The starting design is a 70-residue minibinder whose two helices lie against the target, a transcription regulator TrmB N-terminal domain-containing protein from Candidatus Woesearchaeota. The largely hydrophobic interface covers the target's C-terminal helix and part of its N-terminal region.

Target sequence: MRRQFKLMSFACKAIRFEELLMCSFDLNKTDYFIYNFMLEQKGKNLTVNEIAEKAGKERTVIQKSMKRLFERNLVKRFQENLENGGYRFYYAPVEKREIKARLRDTVRKWAANVESAVNRW

Starting design: SEEEEEEEQEEEGRRLSSAFFRTMYSVLSLLSELQKSGDRSSKARRRMQSRLSAFRVASSELLDFLERLQ

Predicted starting complex, target first:
Amino acid sequence: MRRQFKLMSFACKAIRFEELLMCSFDLNKTDYFIYNFMLEQKGKNLTVNEIAEKAGKERTVIQKSMKRLFERNLVKRFQENLENGGYRFYYAPVEKREIKARLRDTVRKWAANVESAVNRW
Amino acid sequence: SEEEEEEEQEEEGRRLSSAFFRTMYSVLSLLSELQKSGDRSSKARRRMQSRLSAFRVASSELLDFLERLQ
């Protein structure tokens, strides 16, 4: 009972579709905005500086958001080695199809938990 | 238009998500009530089956929508 009640009451009160997605992936509003912004960038791999410039956001905000999105497997990170011996990271969003599949799996998991609770009654 | 289609899709997602969570809460709320009372009667089972049926429909509709989402 504790886990099911907390799932419904605390973990998610998704009344809106964007809230369902944010709840499913544990995103704040800023991360959600940046993720959608990246989806709009026609498949280009972008650095933190490029994302900050294009989105009109501070570099540090983008860097923290990229870290959170990468940790949640919502963006991919690529390393480019530079001729001078340095390196650079580029980011691209995980494919929309994969994200949709993960969202569907989360909804299925929530439904299965309800069924299980009723079955144990 | 592209903007109208996006707005319609967002509204549908909002409606289907709301129905999913409303029916989920309806099932869990009844479950809590019946567990507290100890009611295992045929009437209690029929009430639960009715709410669970609505939840299953809402779940299926949300999942179908998520499959169609571009």

The loop joining the binder's helices sits by target Trp121, while the binder's tail lies near target Phe17 and Lys100. All structures and binding outcomes here are computational estimates, and none has been measured.

## Round 1: Ser17

Ser17, in the binder's first helix, only grazes target Ala14, Phe17 and Leu20. What comes of changing serine 17 to threonine?

The substitution is predicted to be tolerated. Threonine rests against target Ala14 and Leu20, but binder Glu67 loses its packing with target Arg104, perhaps offsetting the gain. The starting design stays.

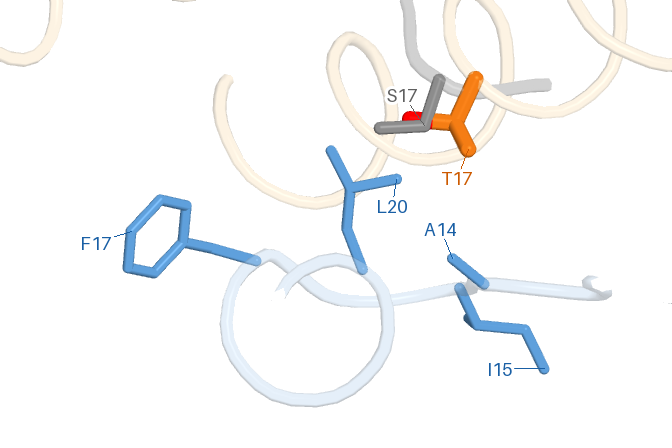
Serine 17 (gray) to threonine (orange), with target Ala14, Ile15, Phe17 and Leu20 in blue. Only one of the repeated predictions is pictured each time, with dashes for its possible hydrogen bonds; only those that persist from model to model count as bonds in the text.

## Round 2: Phe21

First-helix Phe21 nestles among target Cys12, Ala14, Leu20 and Trp110. How does phenylalanine 21 to tryptophan fare?

The predicted effect is neutral, and phenylalanine stays. Tryptophan keeps only target Ala14, and binder Met24 parts from target Met8. The contacts do not explain why these losses cost so little.

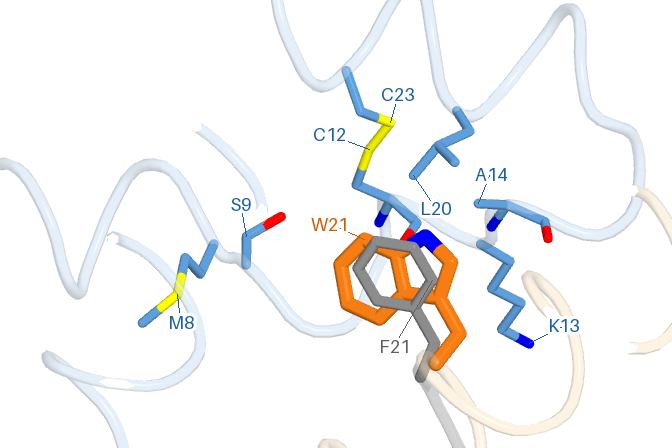
Phenylalanine 21 to tryptophan, with target residues including Met8, Cys12, Ala14 and Leu20.

## Round 3: Arg40

From the binder's connecting loop, Arg40 leans on target Trp121. Does trimming arginine 40 to alanine matter?

It is predicted to be tolerated, and is not kept. Alanine hardly reaches Trp121, but several other binder residues surround that ring, which may make the arginine dispensable.

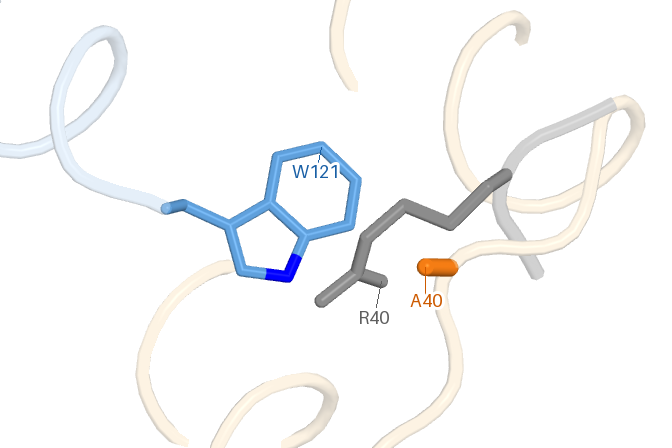
Arginine 40 to alanine, beside target Trp121.

## Round 4: Leu66

Late in the binder's second helix, Leu66 meets target Phe17, Leu103 and Arg104. What follows from leucine 66 to isoleucine?

This substitution is predicted to be advantageous and gives the best design so far. Isoleucine keeps those partners and adds target Lys100, to which binder Glu67 gains a backbone hydrogen bond. Moving the branch nearer the backbone probably improves the fit between the target's hydrophobic residues and the nonpolar stems of its lysine and arginine.

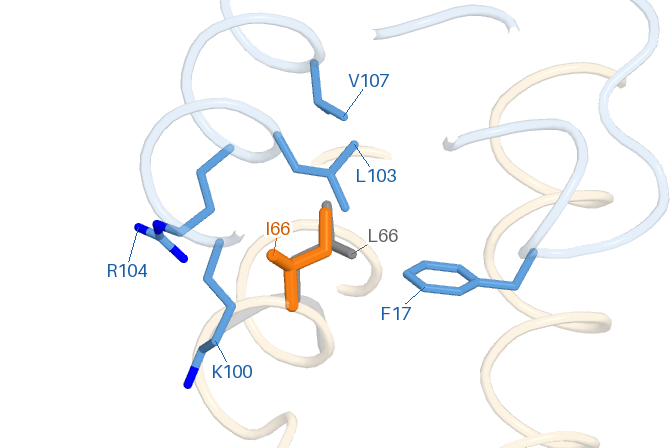
Leucine 66 to isoleucine, among target Phe17, Lys100, Leu103, Arg104 and Val107.

## Round 5: Phe55

Midway along the binder's second helix, Phe55 covers target Ala111 and Val114. With Ile66 in place, what does phenylalanine 55 to asparagine do?

The prediction is that it is tolerated, and Phe55 stays. The small, polar asparagine merely brushes target Val114, which binder Leu28 also stops touching. The ring's packing therefore seems inessential.

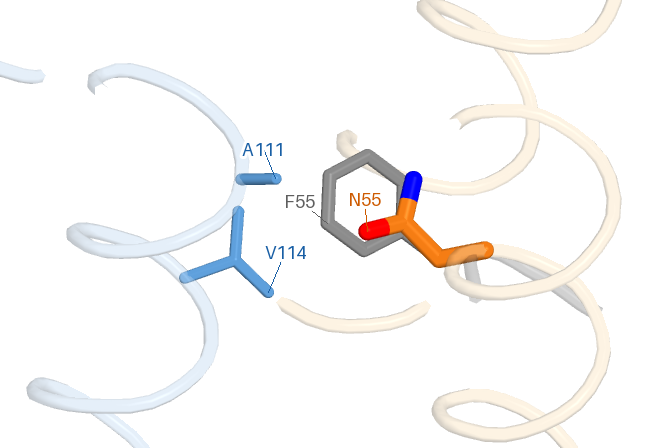
Phenylalanine 55 to asparagine, opposite target Ala111 and Val114.

## Round 6: Arg40

In the best design so far, Arg40 both lies against target Trp121 and hydrogen-bonds to its backbone. What about arginine 40 to glutamine?

Predicted binding is essentially unchanged, so arginine remains. Glutamine makes both interactions, and binder Leu31 picks up target Val118. As with alanine, a positive charge appears unnecessary here.

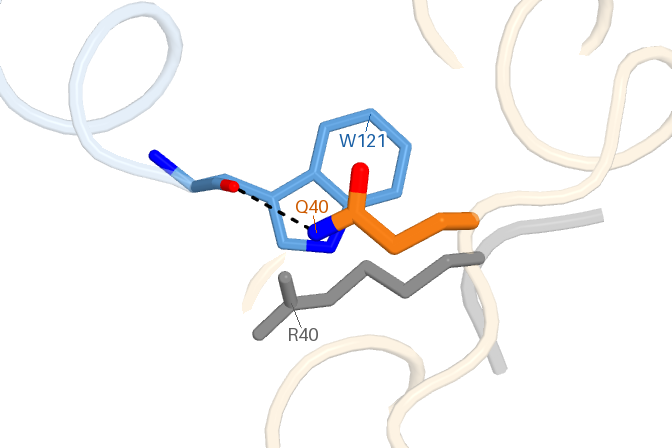
Arginine 40 to glutamine, next to target Trp121.

## Round 7: Val27

Val27, on the binder's first helix, touches target Val114. How does the interface respond to valine 27 to threonine?

Threonine is predicted to be tolerated, but is not adopted. It still touches Val114, while binder Leu52 gains contact with target Glu115. Its valine-like shape probably preserves the fit, even with a hydroxyl replacing a methyl.

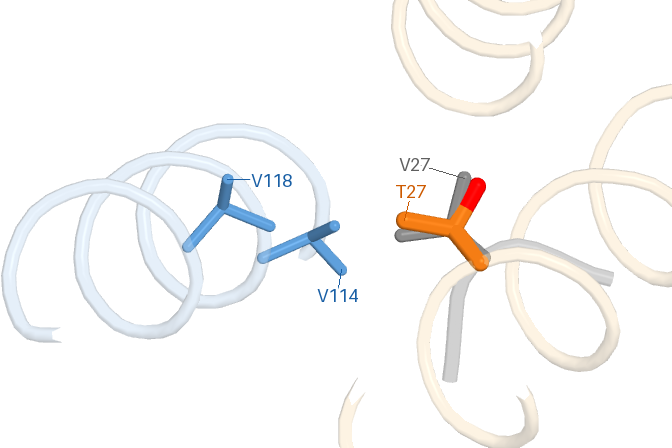
Valine 27 to threonine, with target Val114 and Val118.

## Round 8: Glu67

Second-helix Glu67 lies against target Arg104, forms a salt bridge with it, and has a backbone hydrogen bond to target Lys100. What is the effect of glutamate 67 to phenylalanine?

The substitution is computed to be neutral, and Glu67 stays. The salt bridge disappears, but the packing and hydrogen bond survive. An aromatic ring can sit favorably against arginine, which may compensate.

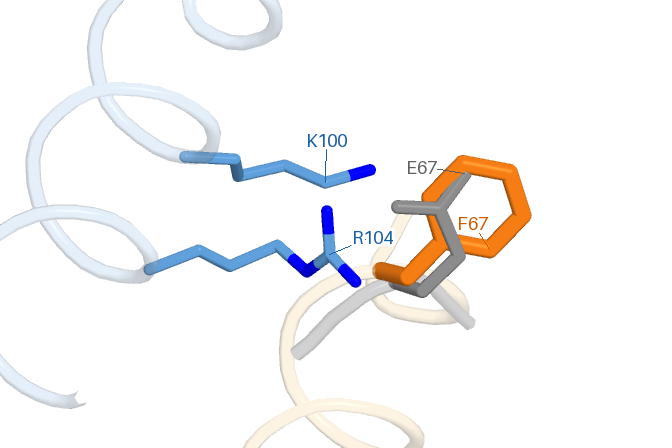
Glutamate 67 to phenylalanine, near target Lys100 and Arg104.

## Round 9: Phe55

Binder Phe55 still lies over target Ala111 and Val114. What happens with phenylalanine 55 to arginine?

It is predicted to be severely damaging and is discarded. The variant cannot be placed reliably on the target, so its contacts are unknown. Since asparagine is tolerated, losing the ring is an unlikely cause, and a long, charged side chain at a nonpolar patch is a more plausible one.

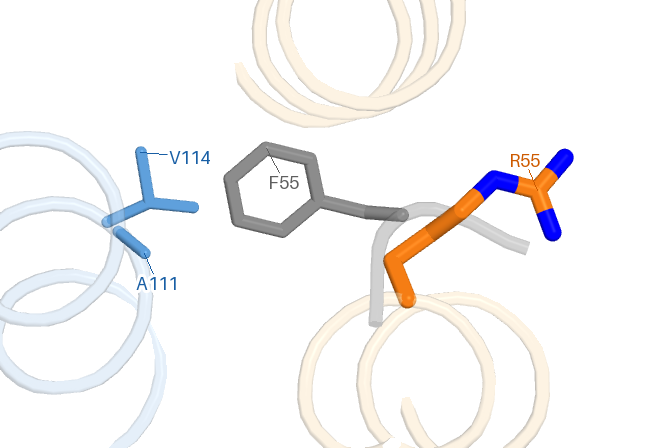
Phenylalanine 55 to arginine, with the variant laid onto the earlier design's pose beside target Ala111 and Val114.

## Round 10: Gly13

Gly13, in the binder's first helix, has only glancing contact with target Phe17. What results from glycine 13 to methionine?

Methionine is predicted to be damaging, so glycine stays. The new side chain reaches Phe17, but binder Phe65 and Ile66 lose that ring, and binder Leu62 loses target Leu20. One new contact seems to displace more valuable packing by the second helix.

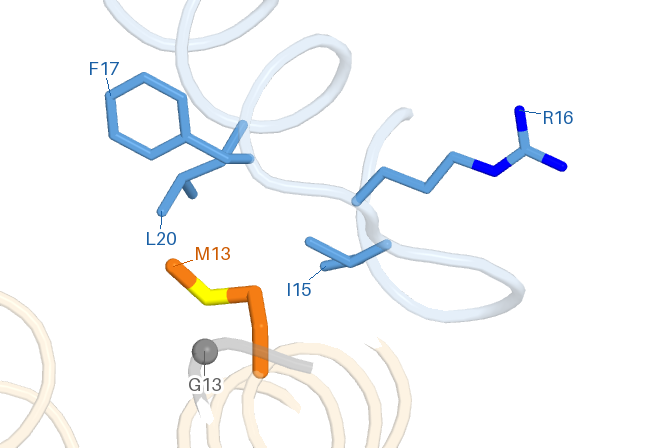
Glycine 13 to methionine, with target Ile15, Arg16, Phe17 and Leu20.

## Round 11: Leu62

From the binder's second helix, Leu62 spans target Leu20 and Val107. How does leucine 62 to valine turn out?

The predicted effect is damaging, and leucine is retained. Valine keeps target Val107 but trades Leu20 for Phe10, while binder Phe65 and Ile66 come away from target Phe17. One carbon shorter, valine probably lacks the reach to hold this cluster together.

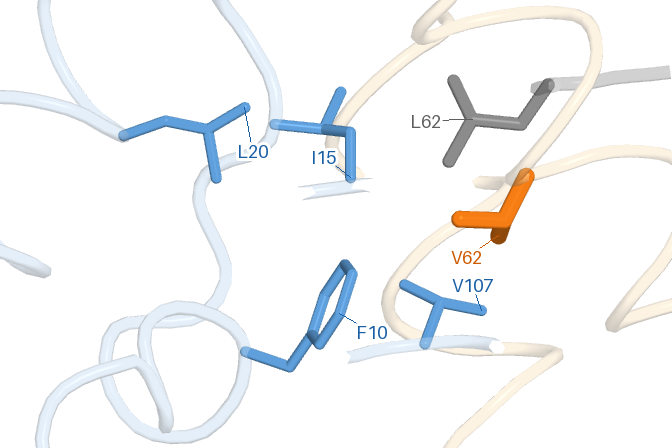
Leucine 62 to valine, among target Phe10, Ile15, Leu20 and Val107.

## Round 12: Gly13

Binder Gly13 sits just at the edge of target Phe17. What does glycine 13 to tryptophan bring?

It is predicted to be damaging and is dropped. The binder shifts, leaving tryptophan skimming target Leu21. Binder Phe21, Leu62 and Phe65 lose target Trp110, Leu20 and Phe17, respectively. Together with methionine, this suggests there is little room for bulk here.

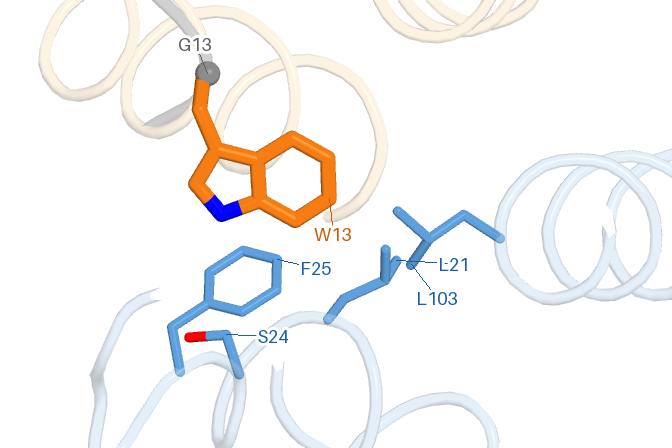
Glycine 13 to tryptophan, with the old binder laid onto the new pose near target Leu21, Ser24, Phe25 and Leu103.

## Round 13: Met48

Early in the binder's second helix, Met48 contacts target Val118 and Trp121. Does methionine 48 to leucine make a difference?

Leucine is predicted to be tolerated, and Met48 stays. Both contacts persist, so either hydrophobic side chain apparently serves. Elsewhere, binder Leu52 gains target Glu115, while binder Leu28 and Ile66 lose target Val114 and Lys100, respectively.

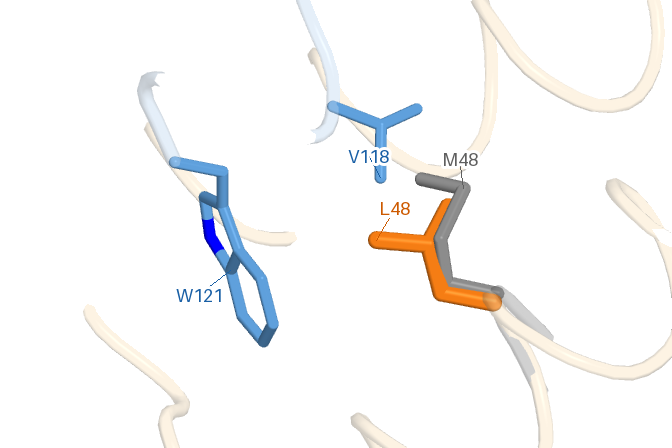
Methionine 48 to leucine, beside target Val118 and Trp121.

## Round 14: Ile66

Binder Ile66 fits against target Phe17, Lys100, Leu103 and Arg104. Where does isoleucine 66 to methionine lead?

This substitution is predicted to be damaging, so Ile66 remains. Methionine meets target Leu103, Arg104 and Val107 but leaves Phe17 and Lys100. Lys100 also loses its hydrogen bond with binder Glu67 and its packing with binder Leu69, and binder Leu62 loses target Leu20. A flexible, unbranched chain may brace this region less well than isoleucine does.

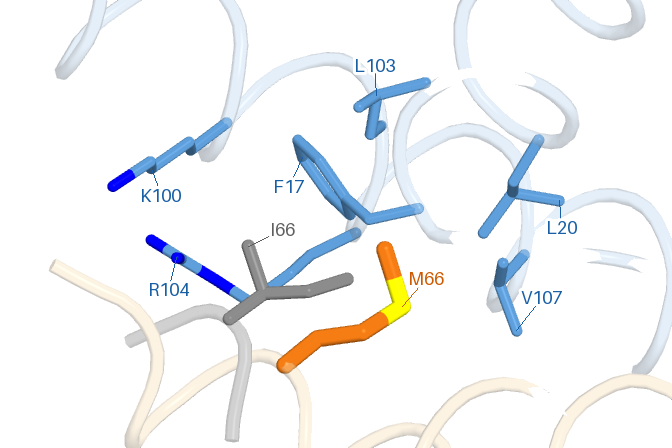
Isoleucine 66 to methionine, among target Phe17, Leu20, Lys100, Leu103, Arg104 and Val107.

## Round 15: Ser17

In the best design so far, binder Ser17 rests on target Leu20. What does serine 17 to threonine do here?

It is predicted to be advantageous and is carried forward with Ile66. Threonine engages target Ala14, Arg16, Phe17 and Leu20, its extra methyl probably filling a small gap. The same substitution is neutral in round 1, so its value may depend on how Ile66 seats the binder.

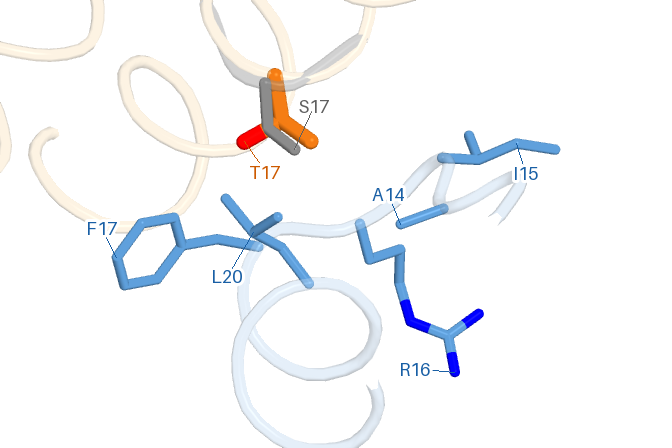
Serine 17 to threonine, with target Ala14, Ile15, Arg16, Phe17 and Leu20.

## Round 16: Leu69

In the binder's tail, Leu69 touches target Phe17 and Lys100, with a backbone hydrogen bond to the latter. How does leucine 69 to methionine compare?

Predicted to be tolerated, it leaves the best design so far unchanged. Methionine reproduces all these interactions, perhaps because a loop adapts to a new shape more readily than a helix.

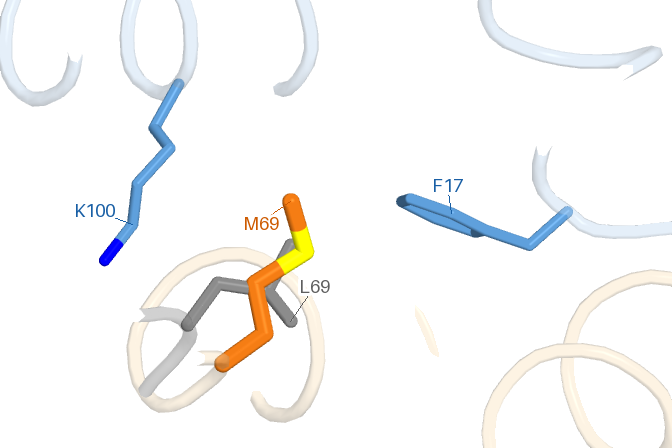
Leucine 69 to methionine, near target Phe17 and Lys100.

## Round 17: Arg45

Near the start of the binder's second helix, Arg45 lies along target Trp121. What does reversing the charge, arginine 45 to glutamate, do?

The reversal is predicted to be tolerated and is not kept. Glutamate still meets Trp121, though binder Phe21 loses target Cys12. The contact at position 45 likely depends more on the side chain's carbon stem than on its charge.

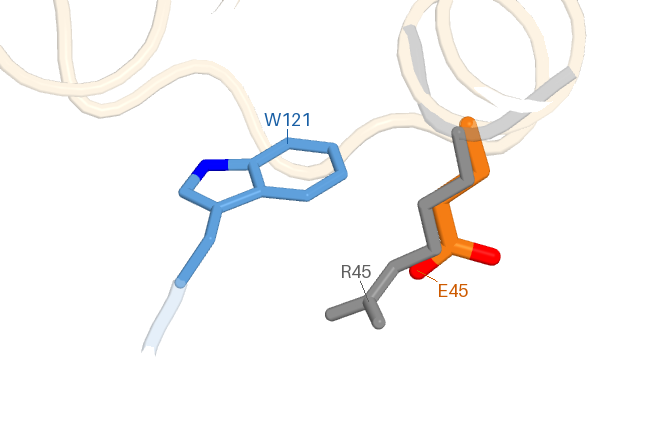
Arginine 45 to glutamate, beside target Trp121.

## What the predictions favor

The best design overall combines leucine 66 to isoleucine with serine 17 to threonine. It is predicted to bind far better than the starting design, with a confidently modelled interface.

Final design: SEEEEEEEQEEEGRRLTSAFFRTMYSVLSLLSELQKSGDRSSKARRRMQSRLSAFRVASSELLDFIERLQ

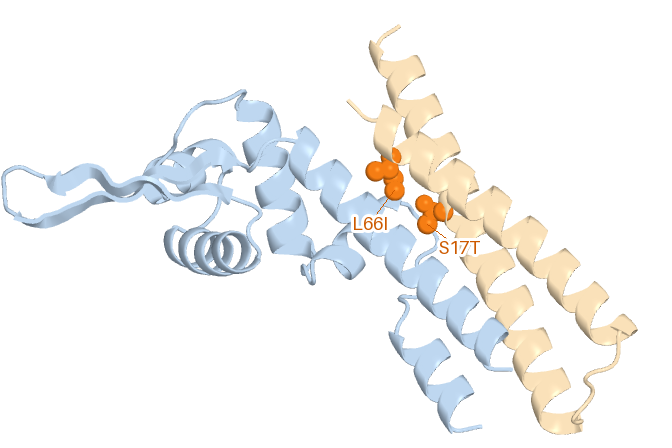
The final complex, with the target pale blue, the binder pale orange, and binder Thr17 and Ile66 as orange spheres.

The predictions favor a precise hydrophobic fit around target Phe17 and Leu20 and the neighboring stretch from Lys100 to Val107. On the binder, that means branched isoleucine at 66, leucine's reach at 62 and, alongside Ile66, compact threonine at 17. Binder Phe65 and Leu69 complete the cover of target Phe17.

Further along, binder Phe20, Phe21, Leu31 and Met48 supply nonpolar contacts to the target's C-terminal helix. Single substitutions at binder positions 21, 27, 40, 45, 48 and 69 are predicted to be tolerated, as is giving up the salt bridge of binder Glu67.

The predictions disfavor bulk at binder position 13, valine at 62, methionine at 66 and, most strongly, arginine at 55. Every damaging variant with a reliable model loses second-helix packing against both Phe17 and Leu20 of the target, which makes that packing the first thing to protect.